The target is a hemerythrin-like metal-binding protein from an unclassified Magnetospirillum.

Target sequence: MPFGGQAMVEIVWQKWFELGNFRIDSEHRVFLDLVMGLNRDFKAGLTPEKQARSLREILKYAEFHFLSEENMMIDIGYPDRQIHTEEHRKLLATLEASIRRLNAGEDILDEFLTFLYEWFCEHTVGVDYRLAQFIAARPG

Starting nanobody, numbered sequentially along the chain: QVQLQESGGGLVQAGGSLRLSCAASGSIAGVLFVTWYRQAPGKQREWVATMLKGKYIKYASSVEGRFTLSRDNAKNTVYLQMNSLKPEDTAVYYCNLFLSSKFYWGQGTQVTVSS

Co-folded model of the target and the binder:
């Protein structure tokens, strides 16, 4: 018998997530909106079918967003591209593993949403901020 | 569960300094981020500064170089050192913590900077 609904993570867009790069900021808002939607649905009573659709959407958007940032990094010759790309690879691997566990019926959605928000916060002020600063400092 | 109490506000002349404190009723060792906001009468709440995991610190451009955010885990307290204060810094200042997947807010402390 499931005992879901406890210890719900609050997921809220913060002003300090804004990095000052329009494309990065726009894509981050979409990503976090997808995560917030899943969190809202979880609080409201999430069916396994809707859970699977939402998780797939999050995974596909993360893949797109990371490719978008990685293409930027290649285009500008970003020195820390490999370090940044490795963070993307690690998250994608974690997302895929977590989605498999959730689809198998494991009760880890609350942990997953908490992880995503915390990862988003750290990734944003860490490697994404450094990328945005590098872009803004470029001559020309 | 966690209660926050800001203190250290008051009236100060332009160019002066104040140190705001935000005392938590429990441990802040697990806080993911600490944020200060401010709100002047009739205006929207404004982000001031954020510390993520005790390492990454960002400031609003209007306060950068003048304000310093810090914390003391042993005292479960967060500080905002405000130097070179200007009349436009006049506001109620709010402490906000993200701890155990939730946001906690203090009641606010008034800072008034006279010209």
């Amino acid at each position: 018998m499931p005992f879901g609904g406890q210890a719900m993570v609050e997921i809220v867009w913060q002003k300090w997530f804004e990095l000052g790069n329009f494309r990065i900021d726009s894509e981050h808002r979409v990503f976090l909106d997808l995560v917030m939607g899943l969190n809202r649905d979880f609080k409201a009573g999430l069916t396994p079918e809707k859970q699977a659709r939402s998780l797939r959407e999050i995974l596909k958007y993360a893949e797109f967003h990371f490719l978008s940032e990685e293409n930027m990094m290649i285009d500008i010759g970003y020195p820390d591209r490999q370090i940044h790309t490795e963070e993307h690879r690690k998250l994608l691997a974690t997302l895929e593993a977590s989605i498999r566990r959730l689809n198998a019926g494991e009760d880890i959605l609350d942990e997953f949403l908490t992880f995503l928000y915390e990862w988003f916060c750290e990734h944003t002020v860490g490697v994404d901020y450094r990328l945005a600063q590098f872009i803004a400092a470029r001559p020309g | 569960q966690v209660q926050l109490q800001e203190s250290g506000g008051g009236l100060v002349q332009a160019g002066g300094s104040l140190r705001l404190s935000c005392a938590a009723s429990g441990s802040i060792a697990g806080v993911l981020f600490v944020t200060w906001y401010r709100q002047a009468p009739g205006k929207q709440r404004e982000w001031v500064a954020t510390m993520l995991k005790g390492k990454y610190i960002k400031y609003a451009s209007s306060v950068e170089g003048r304000f310093t955010l810090s914390r003391d885990n042993a005292k479960n307290t967060v500080y905002l050192q405000m130097n070179s204060l200007k009349p436009e810094d006049t506001a109620v200042y709010y402490c906000n913590l993200f701890l155990s997947s939730k946001f906690y807010w203090g009641q606010g402390t008034q800072v008034t900077v006279s010209s």

All structures and outcomes here come from a model's predictions of the interface, not from measurements.

The first variant changes T to Y at position 50 and K to V at position 58, both in the binder's CDR2. In the starting design, our initial reference, T50 hydrogen bonds to target W16, and K58 to the backbone of target W16 and E18. By the model, the variant is less likely to bind. Y50 rests against target W16 and V125 without the hydrogen bond, and V58 makes no lasting contact. The lost polar interactions may account for the drop.

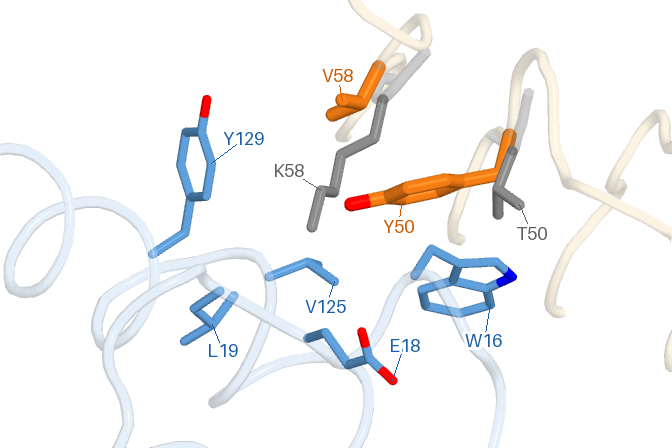
T to Y at 50 and K to V at 58 near target W16, E18 and V125, with old side chains gray, new ones orange and target residues blue. Each close-up shows one of several predicted models, with close polar atoms joined by dashes; the text counts only contacts that most of the models share.

Next, L to M at position 52 is paired with F to K at position 103. L52 lies against target C121, E122 and V125. In CDR3, F103 touches target E10, V12 and Q14, and its backbone hydrogen bonds to E10. This is expected to be a much weaker binder. The model cannot place it reliably, so no contacts reveal which substitution is responsible.

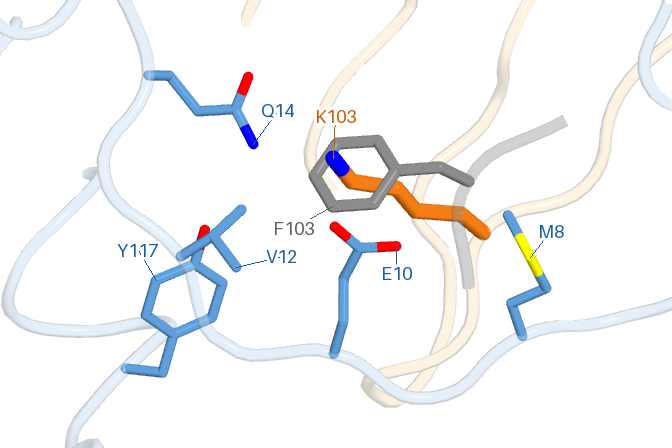
F to K at 103 beside target E10, V12 and Q14.

Another variant combines L to R at position 32, S to I at position 101 and F to D at position 103. Besides the F103 contacts, this involves L32, which touches target E118 and C121, and S101, which meets target V9 and pairs backbones with E10. The model finds binding far less likely and settles on no clear arrangement. An aspartate near target E10 could be repelled, though that is only a guess.

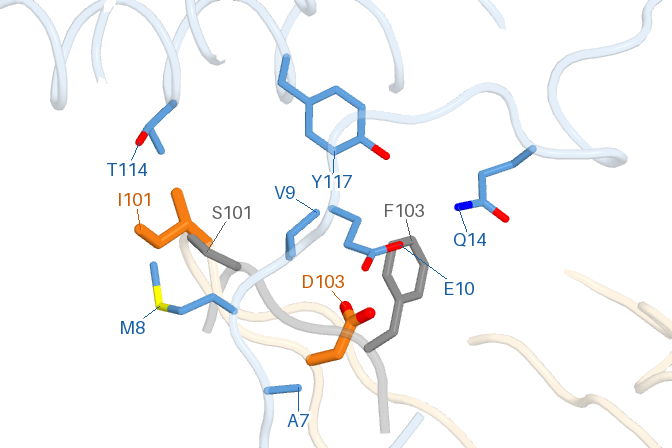
S to I at 101 and F to D at 103 near target V9, E10 and Q14.

F to T at position 33 and F to L at position 98 replace two aromatic rings. F33 sits among target Q14, W16, Y117 and C121, while F98 leans on target Y117. Predicted binding is much weaker. L98 still reaches target Y117, but T33 retains only W16. The nanobody shifts, and CDR3 loses its backbone hydrogen bonds to target E10, suggesting that one or both rings help seat it.

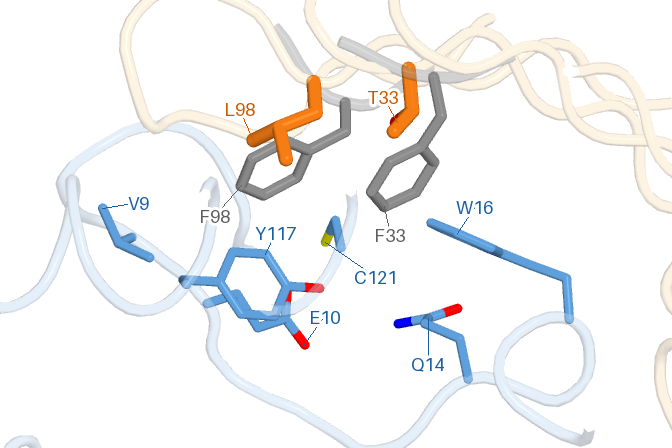
F to T at 33 and F to L at 98 among target Q14, W16 and Y117.

Back in CDR2, L to M at position 52 comes with K to I at position 53. Both original residues touch target E122, and K53 forms a salt bridge with it. The variant is far less likely to bind, by the model, and has no dependable placement. Removing the charge partner of an exposed glutamate is a plausible cost, but the methionine could also matter.

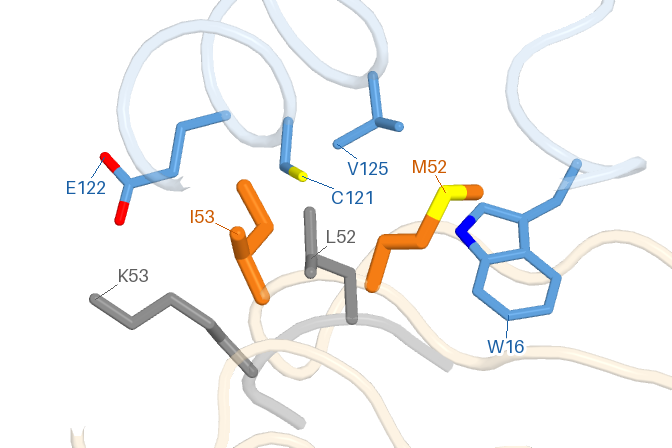
L to M at 52 and K to I at 53 near target C121, E122 and V125.

L to M at position 52 is then tried with K to R at position 53 and Y to S at position 56, where the tyrosine covers target V125 and G126. A much weaker binder is expected. M52 keeps the leucine's partners and R53 keeps the salt bridge, but S56 only grazes target V125. Losing the ring over this nonpolar patch is a likely contributor.

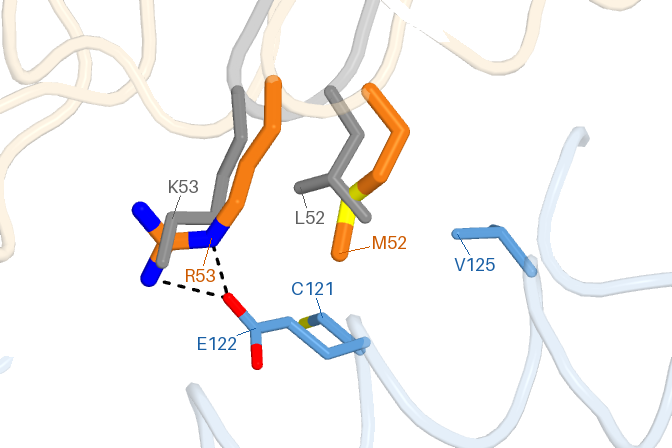
L to M at 52 and K to R at 53 beside target C121, E122 and V125.

The following variant makes K to R at position 53 and Y to H at position 56, facing target E122 and the V125 patch respectively. Its predicted chance of binding is about unchanged, and the reference stays. R53 bridges to target E118 as well as E122, and H56 holds on to V125. Histidine may preserve enough of a flat surface to stand in for tyrosine.

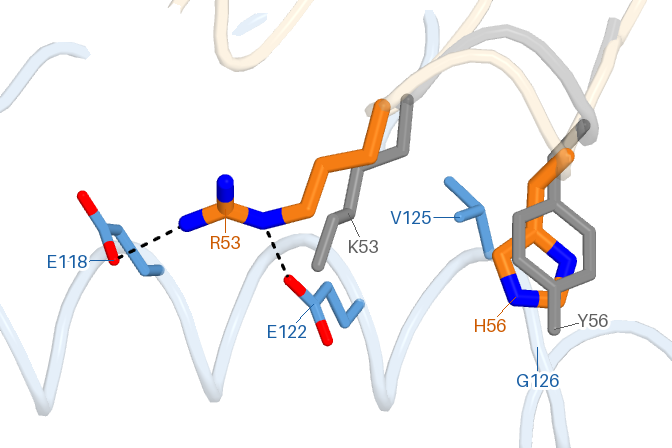
Y to H at 56 and K to R at 53 with target E118, E122 and V125.

In CDR3, K to R at position 102 accompanies F to I at position 103. K102 only brushes target M8 and E10, whereas F103 spans target E10, V12 and Q14. The model rates this variant more likely to bind, and it becomes the reference. R102 hardly touches the target, and I103 keeps only its contact and backbone hydrogen bond with target E10. These contacts don't explain the gain, but the ring appears dispensable.

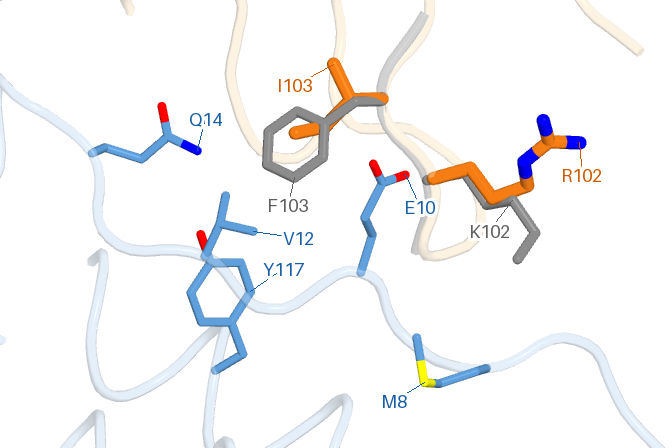
F to I at 103 and K to R at 102 near target M8, E10 and V12.

Onto this reference go T to I at position 50, K to R at position 55 and K to F at position 58. T50 hydrogen bonds to target W16, K55 skims target E122, and K58 bonds to the target backbone while touching V125. The result is expected to bind much more weakly. I50 stays against target W16 without the bond, and R55 has no stable partner. F58 now covers target V125 and G126 while binder Y56 loses them, so the rings may compete for one patch.

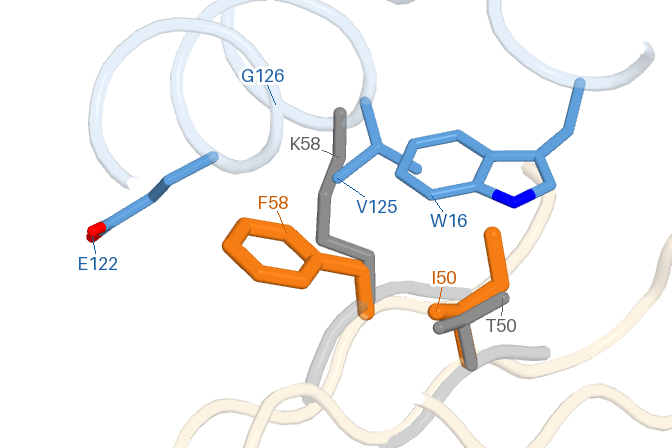
K to F at 58 and T to I at 50 near target W16, V125 and G126, with the old binder laid onto the new pose.

The next substitutions are F to Y at position 98 and I to Q at position 103. In the reference, F98 touches target E10 and Y117, and I103 also lies against E10. A stronger binder is predicted, and both are carried forward. Y98 keeps the ring's contacts and adds a hydrogen bond to the backbone of target E10, while Q103 retains just its own backbone bond. The added hydroxyl is a plausible reason, although the glutamine may contribute.

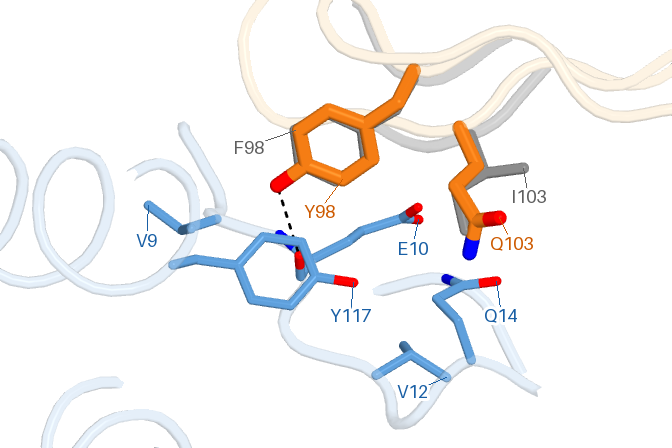
F to Y at 98 and I to Q at 103 with target E10, Q14 and Y117.

Y to N at position 56 and S to G at position 101 alter separate loops. Y56 covers target V125 and G126, while S101 touches target V9 and hydrogen bonds to E10 and T114. By the model, binding becomes far less likely. N56 still meets target V125, but G101 makes only glancing contacts. The nanobody shifts, and its T50 and Y98 lose their hydrogen bonds. Trimming both loops probably loosens the whole fit.

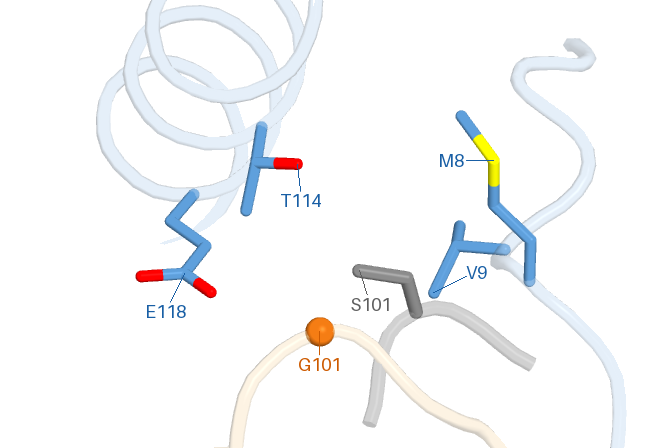
S to G at 101 near target M8, V9, T114 and E118.

S to G at position 101 is also paired with K to R at position 58. The reference's lysine bonds to the backbone of target W16 and E18 and touches V125 and Y129. This variant is expected to be a weaker binder. R58 preserves all of that except V125. G101, however, pairs with the backbone of target V9 instead of E10, and binder Y98 trades target E10 for E118. The flexible glycine may let CDR3 slip.

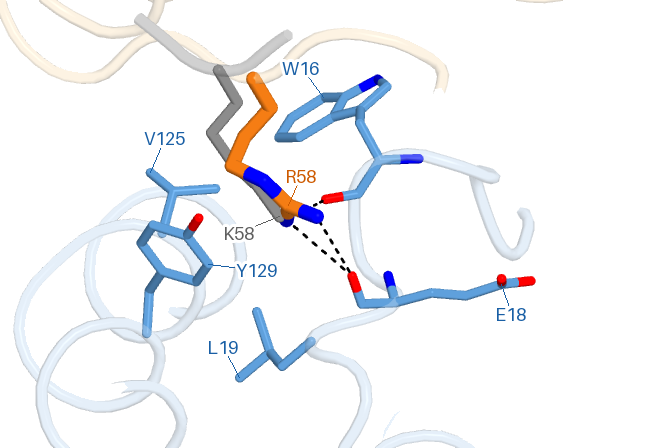
K to R at 58 beside target W16, E18 and Y129.

Then come T to F at position 50, L to I at position 52 and S to M at position 101. T50 and S101 hydrogen bond to target W16 and T114 respectively, and L52 rests on the target helix around C121. The model sees binding as about equally likely, leaving the reference in place. F50 and I52 both touch target W16 and V125, and M101 meets V9 and T114 while keeping the backbone pairing with E10. Extra nonpolar contact may offset the lost hydrogen bonds, which include those of binder K58.

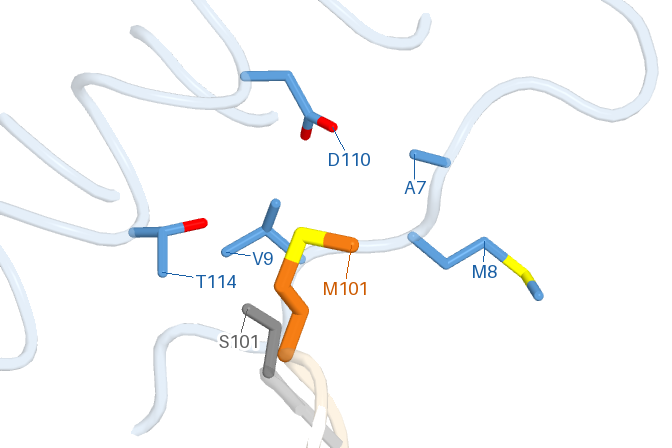
S to M at 101 near target V9 and T114.

K to R at position 53 and K to R at position 58 swap the lysines that engage target E122 and the backbone of target W16 and E18. Predicted binding weakens. The arginines keep those polar interactions, but binder F33 loses target Q14, and binder Y98 again leaves target E10 for E118. The cost may lie in that distant rearrangement, as the local contacts explain little.

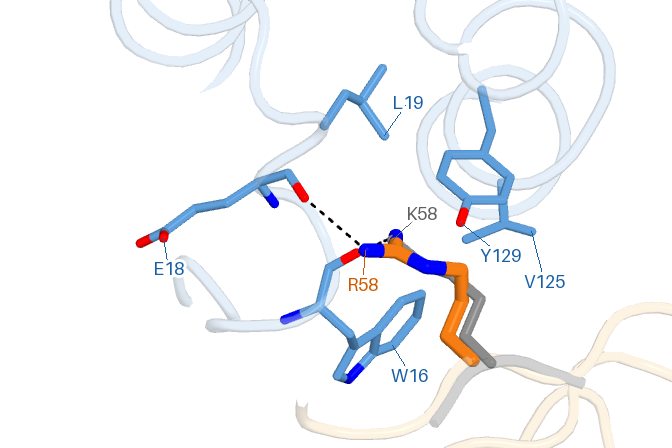
K to R at 58 with target W16, E18, V125 and Y129.

Another variant joins K to R at position 58 with T to G at position 35 and S to G at position 100. Unlike the backbone-bonded K58, T35 only brushes target W16, and S100 has no consistent contact. It is more likely to bind, by the model, and becomes the reference. R58 keeps the backbone bonds, neither glycine makes lasting contact, and binder Q103 gains a hydrogen bond to target Q14. This time binder Y98 stays on target E10. The glycines may help the loops settle around the arginine, but no substitution can be credited alone.

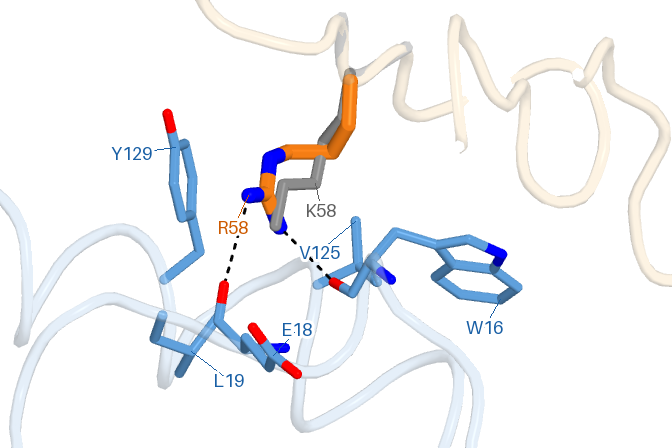
K to R at 58 near target W16, E18, L19 and Y129.

From there, T to F at position 50 and R to M at position 58 replace the side chains that hydrogen bond to target W16 and E18. The expectation is a weaker binder. Both new residues touch target W16, and M58 also reaches V125, but the hydrogen bonds are gone. Here, nonpolar contact seems not to make up the difference.

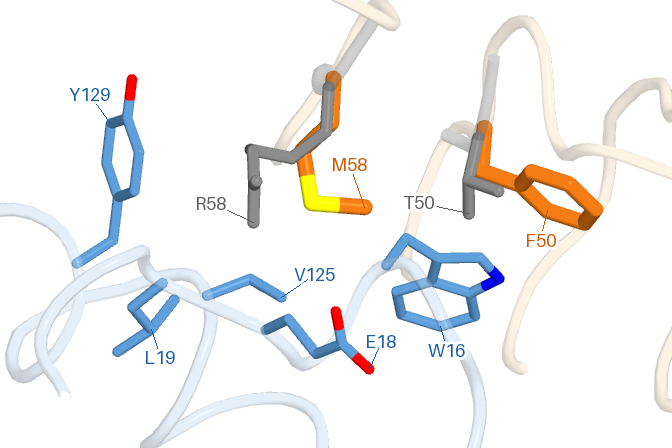
R to M at 58 and T to F at 50 near target W16, E18 and V125.

The best design therefore carries G35, R58, Y98, G100, R102 and Q103. It has a confidently modelled interface and is expected to be a much stronger binder than the starting nanobody.

Final sequence: QVQLQESGGGLVQAGGSLRLSCAASGSIAGVLFVGWYRQAPGKQREWVATMLKGKYIRYASSVEGRFTLSRDNAKNTVYLQMNSLKPEDTAVYYCNLYLGSRQYWGQGTQVTVSS

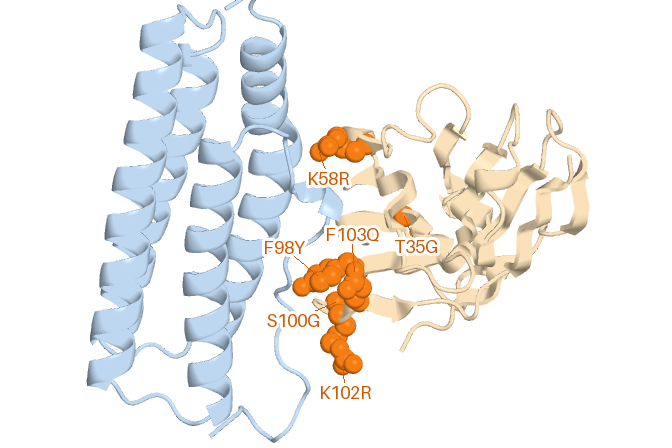
The whole final complex, with the target pale blue, the binder pale orange and side chains that differ from the start as orange spheres.

For this target, the predictions favor a binder that surrounds target W16 with F33, W47 and T50, and covers the nearby helix with L32, L52 and a ring at position 56. They also favor a positive residue at 53 opposite target E122, and lysine or arginine at 58 to reach the backbone of target W16 and E18. In CDR3, the preferred arrangement holds target E10 through the side chain of Y98 and the backbones of positions 101 and 103, with uncharged isoleucine or glutamine fitting at 103.

The predictions discourage shrinking the rings at 33 and 98 together, small polar residues at 56, nonpolar residues at 58, glycine at 101, methionine at 52 and a charge at 103. Each was tried alongside other substitutions, so these warnings apply most firmly to the combinations tested.